The target is the phosphocarrier protein HPr from Actinomycetes.

Target sequence: MAERRVKVGSSVGLHARPANLFCSAAKQQPAKVTIGTADGERGPVDAASILSVMGLGVRSGEEVVLTSSDDADGETAVATLADLLVRDLDSAPA

Starting nanobody, numbered sequentially along the chain: QVQLVESGGGLVQAGGSLRLSCAASGATGPFNVMTWFRQAPGKEREFVAAVFEDPSSTTYLPSVKGRFTISRDNAKNTVYLQMSSLKPEDTAVYYCGGELSSGGNKYGSDVYWGQGTQVTVSS

A model of the two together, with the target as the first chain:
């Protein structure tokens, strides 16, 4: 299965606006992605579910694991979402 | 029109218990996840617990795990939060949230929030 580990770059973590941007991007991916904390304590949950993603309680700098199907679509999906997560979405220009 | 209405909040002494309820009306299908969040004065809204369509599938904020239990009654479209061993730091307005899928497997999630119920834990 395709997998990426990434530290969340958003200064406020994955809630409200950063969570909306992440979940919107997840809905556009060619494969379903799940996200959980790297320690395995929270998740995995559907990356496209805003309430589930906010429910992880991911803080700034916390490491998460993105997982998807073991094919080109899954690899594209986790790479795209990982790249998005490393950015500081609250401080970045629109 | 989808509405979520919380009830069961109140004033309780530390070590006490409360049961919160959140009744959903107007929804055309089951929520794919129902949640409780809380917001204490001067703090940001904080996740507390979630329960998925499979009622055995639950997640909790670590600081409440073992003390709080989320459950749902799909027939009544209602989610509950049983709170025990309450502490002053649990004082907050508790919000119920629900997410409906907009169809298919991905696009358009509709999120609904209640107006909140106050929980106050005195020391």
């Amino acid at each position: 299965m395709a997998e990426r580990r990434v530290k969340v770059g958003s200064s406020v973590g994955l809630h409200a606006r950063p969570a909306n941007l992440f979940c919107s991007a997840a809905k556009q991916q060619p494969a379903k992605v799940t996200i959980g904390t790297a320690d395995g304590e929270r998740g995995p949950v559907d990356a496209a579910s805003i309430l589930s993603v906010m429910g992880l309680g991911v803080r700034s700098g916390e490491e998460v694991v993105l997982t998807s199907s073991d094919d080109a679509d899954g690899e594209t999906a986790v790479a795209t979402l990982a790249d998005l997560l490393v950015r500081d979405l609250d401080s970045a220009p629109a | 029109q989808v509405q979520l209405v919380e009830s069961g909040g109140g004033l309780v002494q530390a070590g006490g218990s409360l049961r919160l309820s959140c009744a959903a009306s107007g929804a055309t299908g089951p929520f794919n996840v129902m949640t409780w969040f809380r917001q204490a004065p001067g703090k940001e809204r904080e996740f507390v617990a979630a329960v998925f369509e499979d009622p055995s599938s639950t997640t909790y904020l670590p600081s409440v795990k073992g003390r709080f239990t989320i459950s749902r009654d799909n027939a009544k479209n209602t989610v509950y939060l049983q709170m025990s061993s309450l502490k002053p730091e649990d004082t907050a307005v508790y919000y119920c949230g629900g997410e409906l899928s907009s169809g298919g497997n991905k696009y358009g999630s509709d999120v609904y929030w209640g107006q909140g119920t106050q929980v106050t834990v005195s020391s």

All structures and outcomes here are computed predictions, not measurements.

## Round 1

Q: What happens with serine in place of Lys106, glutamate in place of Tyr107 and glutamine in place of Ser109, all in the binder's CDR3? Lys106 has no steady contact, Tyr107 grazes the target's Gln28, and Ser109 hydrogen-bonds to its Lys27.

A: The modelled interface is about as good as before, so the starting design remains the parent sequence. The pose shifts and Gln109 rests against the target's Lys27 and Ile50, while Ser106 and Glu107 find no lasting partner.

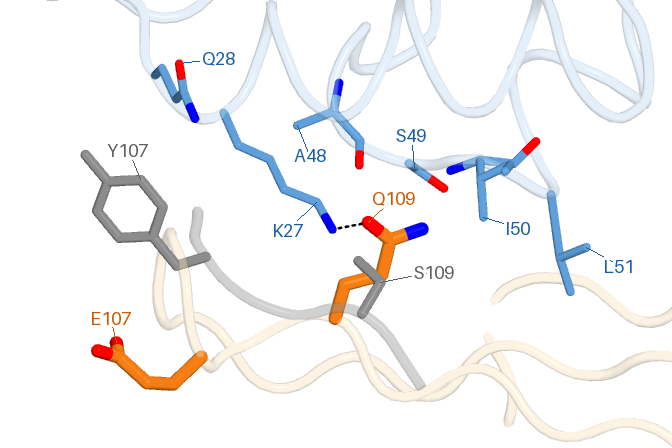
Glutamine in place of Ser109 and glutamate in place of Tyr107 near the target's Lys27, Gln28 and Ile50, with old side chains gray, new ones orange and target residues blue. Dashes in these pictures mark polar contacts in a single prediction; the description keeps to bonds found in a majority of the models.

## Round 2

Q: What about asparagine in place of Gly98, leucine in place of Lys106 and tyrosine in place of Ser109? Gly98, also in CDR3, just reaches the target's Leu51.

A: This is expected to be a stronger binder and becomes the parent sequence. In a shifted pose, Tyr109 hydrogen-bonds to the target's Asp46 and lies against Ala48 and Ser49, while Asn98 and Leu106 make only faint contacts. The binder's Asn32 and Thr59 gain hydrogen bonds, though Thr35 leaves the target's Leu51. The wider grip may explain the gain, but no single substitution can be credited.

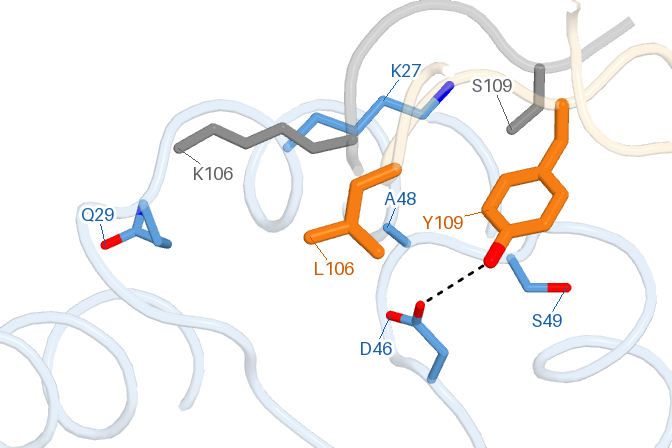
Tyrosine in place of Ser109 and leucine in place of Lys106, with the target's Lys27, Asp46, Ala48 and Ser49.

## Round 3

Q: How does isoleucine in place of Thr59 fare? This CDR2 threonine touches the target's Arg42 and hydrogen-bonds to the backbone of its Gly55.

A: It is predicted to be tolerated, without gain, and is not kept. Ile59 touches Gly55 but has no hydroxyl to bond with. The binder's Thr35 and Phe37 gain contact with the target's Leu51, while its Asn32 and Tyr107 each lose a contact, so the changes may cancel.

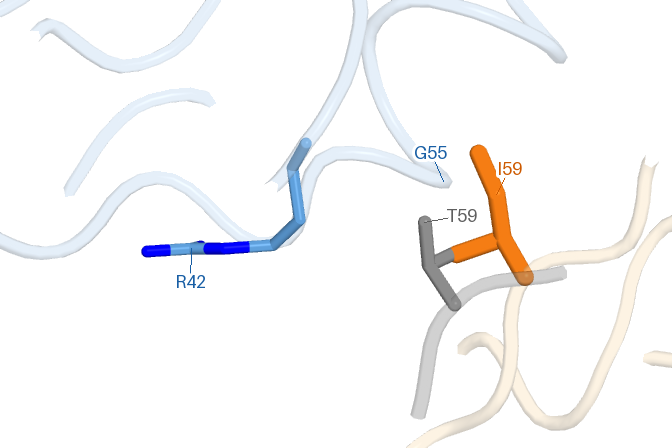
Isoleucine in place of Thr59, with the target's Arg42 and Gly55.

## Round 4

Q: Suppose the binder has proline in place of Asn32, glycine in place of Asn98 and phenylalanine in place of Tyr109? Asn32, in CDR1, hydrogen-bonds to the target's Ser49, Asn98 brushes its Leu51, and Tyr109 bonds to its Asp46.

A: The calculation disfavors this set, and the parent sequence stands. No reliable pose emerges. Neither proline nor phenylalanine can make those side-chain hydrogen bonds, which may contribute.

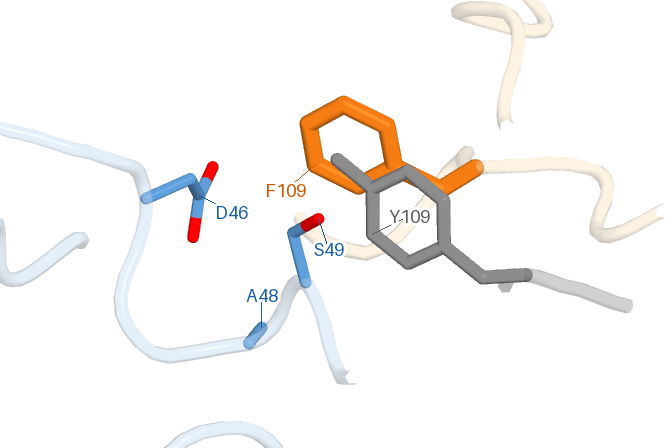
Phenylalanine in place of Tyr109, with the target's Asp46, Ala48 and Ser49.

## Round 5

Q: What follows from proline in place of Gly103, asparagine in place of Tyr107 and methionine in place of Tyr109? Gly103, in CDR3, has no steady contact. Tyr107 now touches the target's Lys27 and Ala48 and bonds to the Lys32 backbone, while Tyr109 covers its Asp46, Ala48 and Ser49.

A: The modelled interface improves, and all three substitutions are carried forward. Asn107 hydrogen-bonds to the backbone of the target's Ala26, Gln29 and Ala31. A small amide both donates and accepts hydrogen bonds, which plausibly suits exposed backbone where a helix ends. Met109 covers the same residues as tyrosine without the Asp46 bond, and Pro103 stays clear. The binder's Thr35, Phe37 and Leu106 gain contacts, while Thr59 loses the target's Arg42.

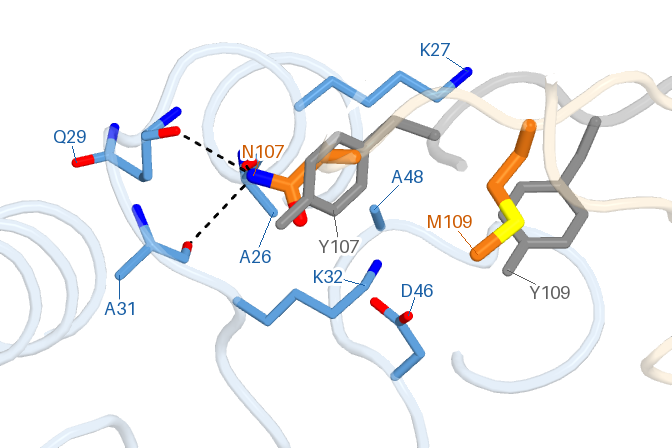
Asparagine in place of Tyr107 and methionine in place of Tyr109, with the target's Ala26, Gln29, Ala31 and Asp46.

## Round 6

Q: What of glycine in place of Phe52, tyrosine in place of Leu106 and arginine in place of Asn107? Phe52, in CDR2, sits against the target's Val45 and Ser52. Leu106 lies along its Pro30, Ala31 and Lys32, and Asn107 holds the nearby backbone.

A: The predicted effect is strongly negative, so the parent sequence is retained. The variant has no dependable pose. Removing an aromatic ring while enlarging two CDR3 side chains probably disturbs both patches.

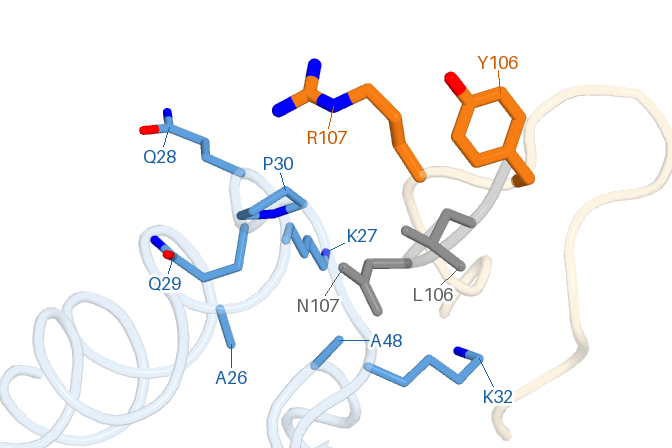
Arginine in place of Asn107 and tyrosine in place of Leu106, laid onto the parent's pose near the target's Ala26, Gln29 and Pro30.

## Round 7

Q: At the same contacts, what about leucine in place of Phe52, tyrosine in place of Leu106 and glutamine in place of Asn107?

A: A much weaker binder is expected, and it is set aside, again without a trustworthy pose. Glutamine keeps the amide, but its extra carbon may misplace it. Tyr106, shared with the previous round, or the lost phenylalanine ring could equally be responsible.

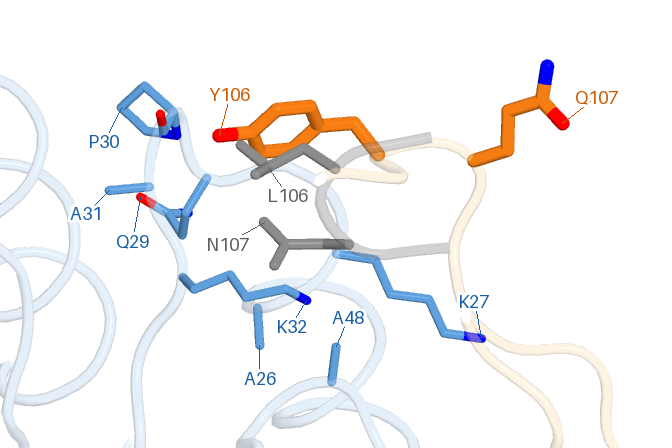
Tyrosine in place of Leu106 and glutamine in place of Asn107, laid onto the parent's pose near the target's Gln29, Pro30 and Ala31.

## Round 8

Q: How does the binder fare with alanine in place of Val33, proline in place of Leu106 and tyrosine in place of Asn107? Val33, in CDR1, touches the target's Leu51, and Leu106 bonds through its own backbone to the target's Lys32.

A: The modelled interface deteriorates sharply, and nothing is kept. The pose is uncertain, but proline lacks a backbone NH and tyrosine cannot mimic a compact amide, so CDR3 may lose its hold.

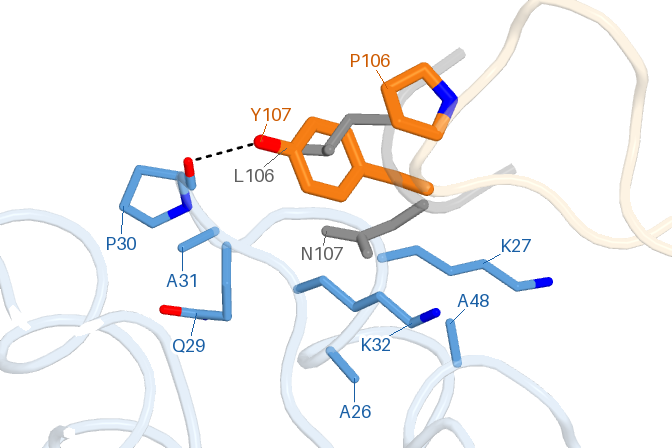
Tyrosine in place of Asn107 and proline in place of Leu106, with the target's Ala26, Pro30, Ala31 and Lys32.

## Round 9

Q: And arginine in place of Thr59, proline in place of Leu106 and leucine in place of Asn107? Thr59 still bonds to the target's Gly55 backbone, and the other two hold its Ala26 to Lys32 stretch.

A: This combination is predicted to be very damaging and is dropped. No convincing pose is found. Leucine is close to asparagine in size but its side chain cannot hydrogen-bond, one possible cause among three.

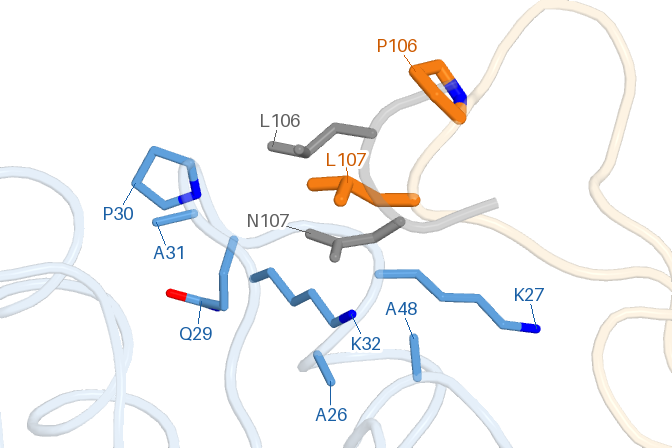
Leucine in place of Asn107 and proline in place of Leu106, with the target's Ala26, Gln29, Ala31 and Lys32.

## Round 10

Q: What does alanine in place of Gly97 do? This CDR3 glycine only skims the target's Leu51.

A: The predicted effect is neutral, and the parent sequence stays. The added methyl meets Leu51, but the binder's Trp113 loses contact with that leucine and Glu99 loses its bond to the leucine's backbone. One contact seems to be traded for others.

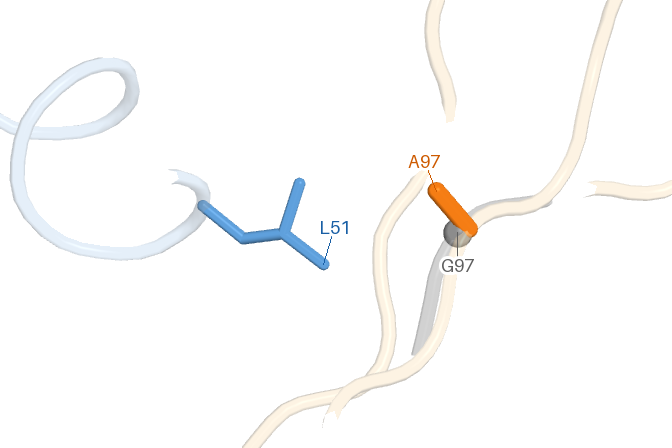
Alanine in place of Gly97, with the target's Leu51.

## Round 11

Q: What does isoleucine in place of Thr59 do in the present parent sequence, where the threonine's only contact is its bond to the target's Gly55 backbone?

A: Here the calculation favors it, and it is carried forward. Ile59 lightly touches the target's Val45 and Gly55, and the binder's Glu99 loses its bond to the Leu51 backbone. These contacts do not readily explain the gain, but the contrast with round 3 shows that a substitution's effect can depend on its background.

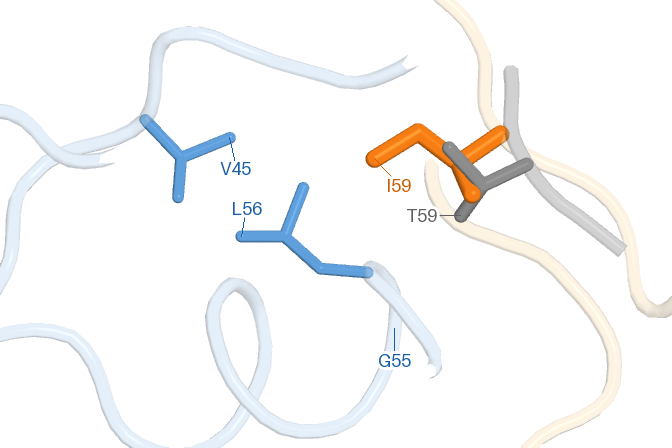
Isoleucine in place of Thr59, with the target's Val45, Gly55 and Leu56.

## Round 12

Q: What comes of histidine in place of Ile59, tryptophan in place of Asn107 and threonine in place of Val111? Ile59 skims the target's Val45 and Gly55, Asn107 keeps its backbone bonds, and Val111, in CDR3, rests on the target's Leu51.

A: The variant is expected to be a far weaker binder and is discarded. Its pose is unresolved. Tryptophan may be too bulky for the asparagine's site, and threonine puts a hydroxyl beside a nonpolar partner.

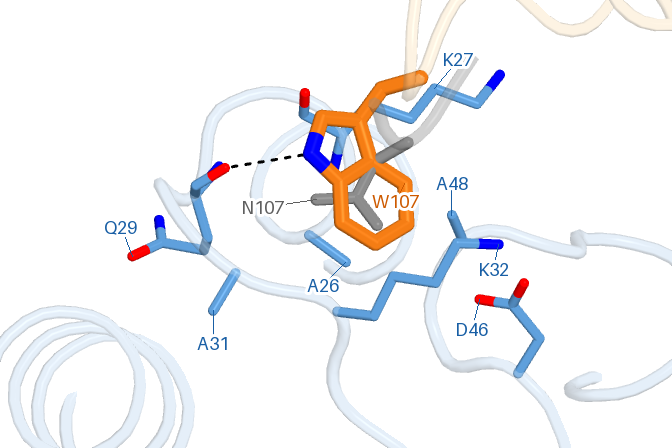
Tryptophan in place of Asn107, with the target's Ala26, Gln29, Ala31 and Lys32.

## Round 13

Q: What about asparagine in place of Gly97, arginine in place of Asn98 and proline in place of Val111? The first two brush the target's Leu51, and the valine presses against it.

A: The calculation strongly disfavors them, leaving the parent sequence unchanged. No credible pose results. Larger polar groups may crowd Leu51, and proline may distort the base of CDR3.

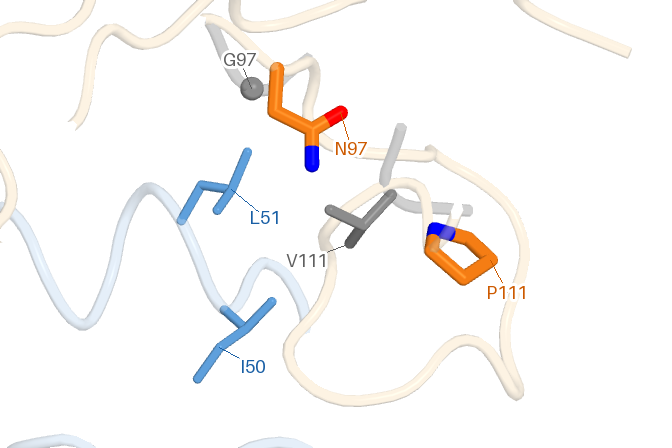
Proline in place of Val111 and asparagine in place of Gly97, laid onto the parent's pose near the target's Ile50 and Leu51.

## Round 14

Q: What happens with leucine in place of Val111 alone, at that same contact with the target's Leu51?

A: It is predicted to be advantageous and joins the parent sequence. Leu111 still meets Leu51, the binder's Val33 regains contact there, and Glu99 recovers its backbone bond. The binder's Phe47 also reaches the target's Met54. The longer nonpolar side chain probably fills the space around Leu51 better.

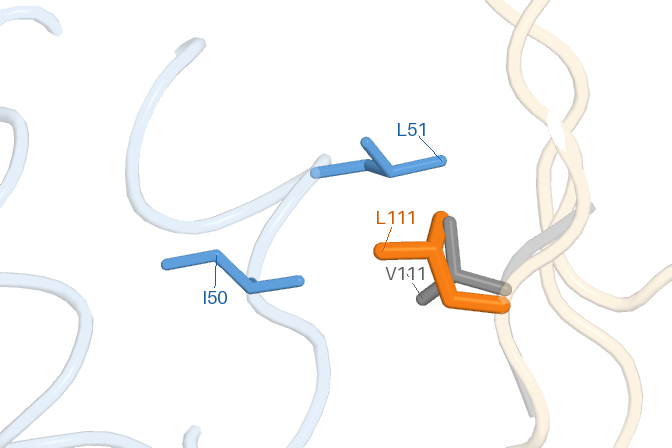
Leucine in place of Val111, with the target's Ile50 and Leu51.

## Round 15

Q: What of threonine in place of Ile59, glycine in place of Asn98 and tyrosine in place of Asn107? These grazing or bonding residues respectively reach the target's Val45, Gly55 and Leu56, its Leu51, and its backbone around Gln29.

A: The modelled interface deteriorates greatly, with no reliable pose, and the parent sequence holds. All three substitutions restore starting residues, which may no longer suit the remodelled CDR3.

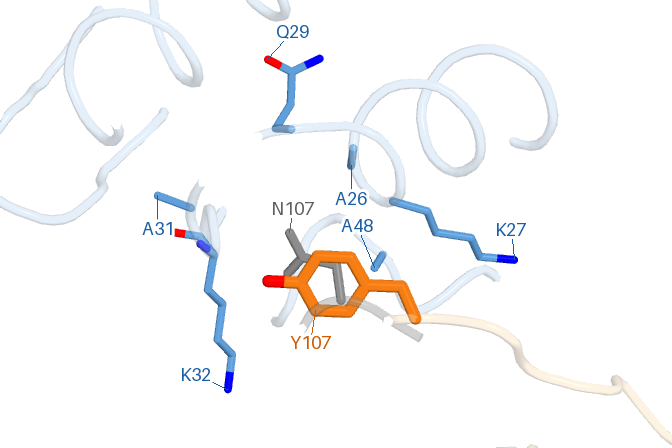
Tyrosine in place of Asn107, with the target's Ala26, Gln29 and Ala31.

## Round 16

Q: How does arginine in place of Asn98 fare by itself, given that the asparagine hardly touches the target's Leu51?

A: The predicted effect is negative, and asparagine stays. Arg98 touches Leu51 just as faintly, so the contacts do not explain the loss.

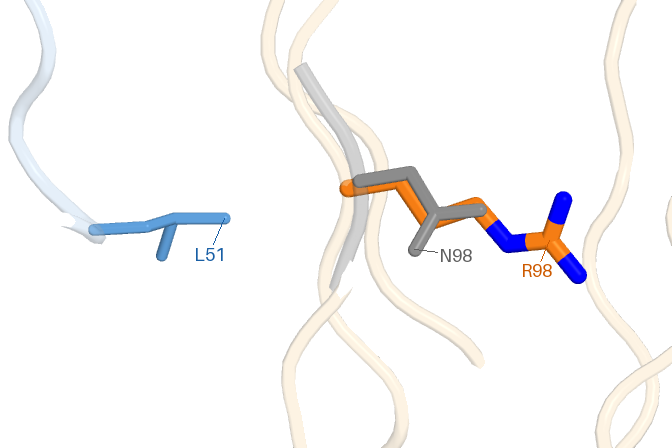
Arginine in place of Asn98, with the target's Leu51.

## Round 17

Q: And glycine in place of Asn98, at the same faint contact?

A: This too is disfavored by the calculation and is not adopted. Gly98 still grazes the target's Leu51, but the binder's Phe47 loses the target's Met54. Since both a larger and a smaller residue do worse, asparagine may help shape CDR3.

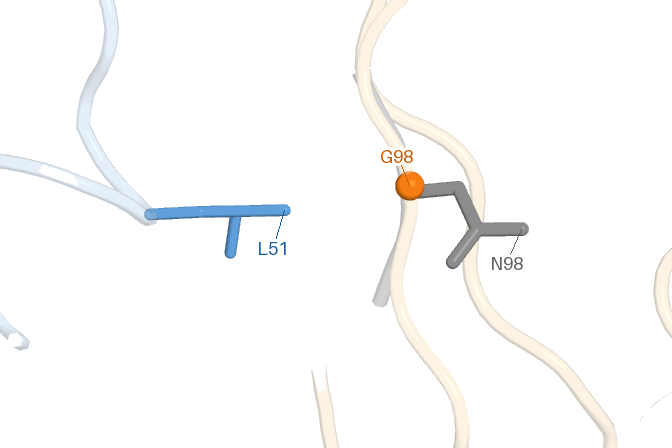
Glycine in place of Asn98, with the target's Leu51.

## Round 18

Q: What follows from glutamine in place of Phe52, valine in place of Asn98 and glutamate in place of Asn107? Phe52 covers the target's Val45 and Ser52, Asn98 skims its Leu51, and Asn107 bonds to its backbone.

A: A much weaker binder is expected, and the variant, which lacks a dependable pose, is dropped. Glutamate cannot donate hydrogen bonds to backbone carbonyls, and glutamine offers less nonpolar surface than phenylalanine. Either might matter, as might losing Asn98.

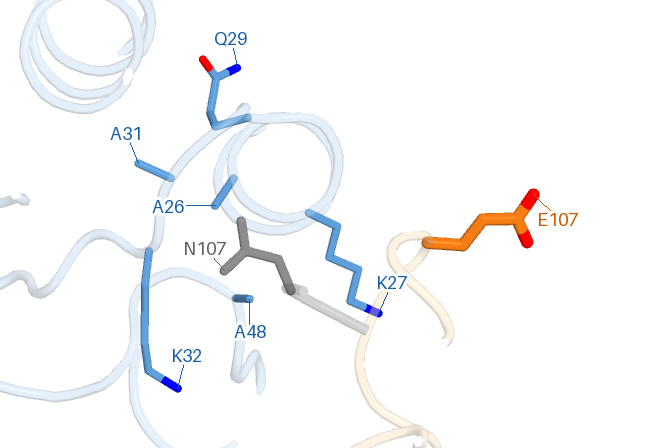
Glutamate in place of Asn107, laid onto the parent's pose near the target's Ala26, Gln29 and Ala31.

## Round 19

Q: What does arginine in place of Leu100 do, at a CDR3 position with no steady target contact?

A: It is predicted to be tolerated but brings no gain, so the parent sequence stays. Arg100 also finds no partner, which probably explains the indifference, although the binder's Val33 slips off the target's Leu51.

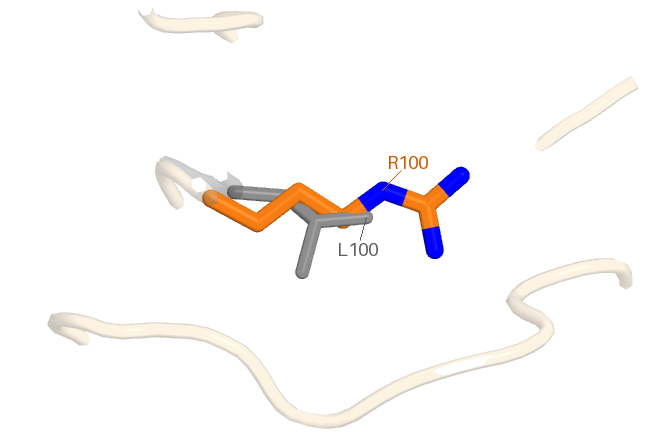
Arginine in place of Leu100, with no target residue close enough to be drawn.

## What the predictions favor

The best design is the one from round 14, carrying Ile59, Asn98, Pro103, Leu106, Asn107, Met109 and Leu111. It is expected to be a far stronger binder than the start, though its modelled interface is only moderately certain.

Final sequence: QVQLVESGGGLVQAGGSLRLSCAASGATGPFNVMTWFRQAPGKEREFVAAVFEDPSSTIYLPSVKGRFTISRDNAKNTVYLQMSSLKPEDTAVYYCGNELSSPGNLNGMDLYWGQGTQVTVSS

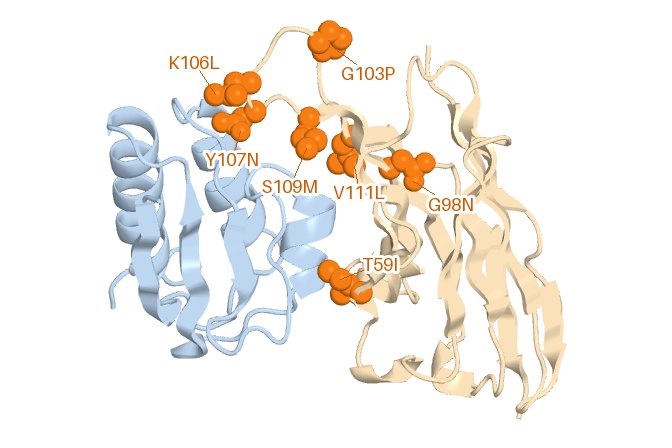
The whole final complex, with the target pale blue, the binder pale orange and side chains that differ from the start as orange spheres.

The predictions favor a largely nonpolar cradle for the target's Leu51, formed by the binder's Val33, Thr35, Phe37, Leu111 and Trp113, with leucine preferred to valine at 111. The binder's Glu99 hydrogen-bonds to the target's Ser49 and the backbone of Ile50 and Leu51. Aromatic Phe47 and Phe52 cover the target's Met54 and Gly55, and its Val45 and Ser52, respectively.

In CDR3, the favored arrangement is a small amide at 107 for the target's Ala26, Gln29 and Ala31 backbone, leucine at 106 against its Pro30 and Ala31, and methionine at 109 over its Ala48 and Ser49. Asn98 and, in this background, Ile59 are preferred despite their slight contacts.

The calculations argue against glycine or arginine at 98. They also warn against replacing Asn107, Leu106 or Phe52 once this arrangement is in place, although those residues are only ever changed alongside others, so their separate contributions remain an inference.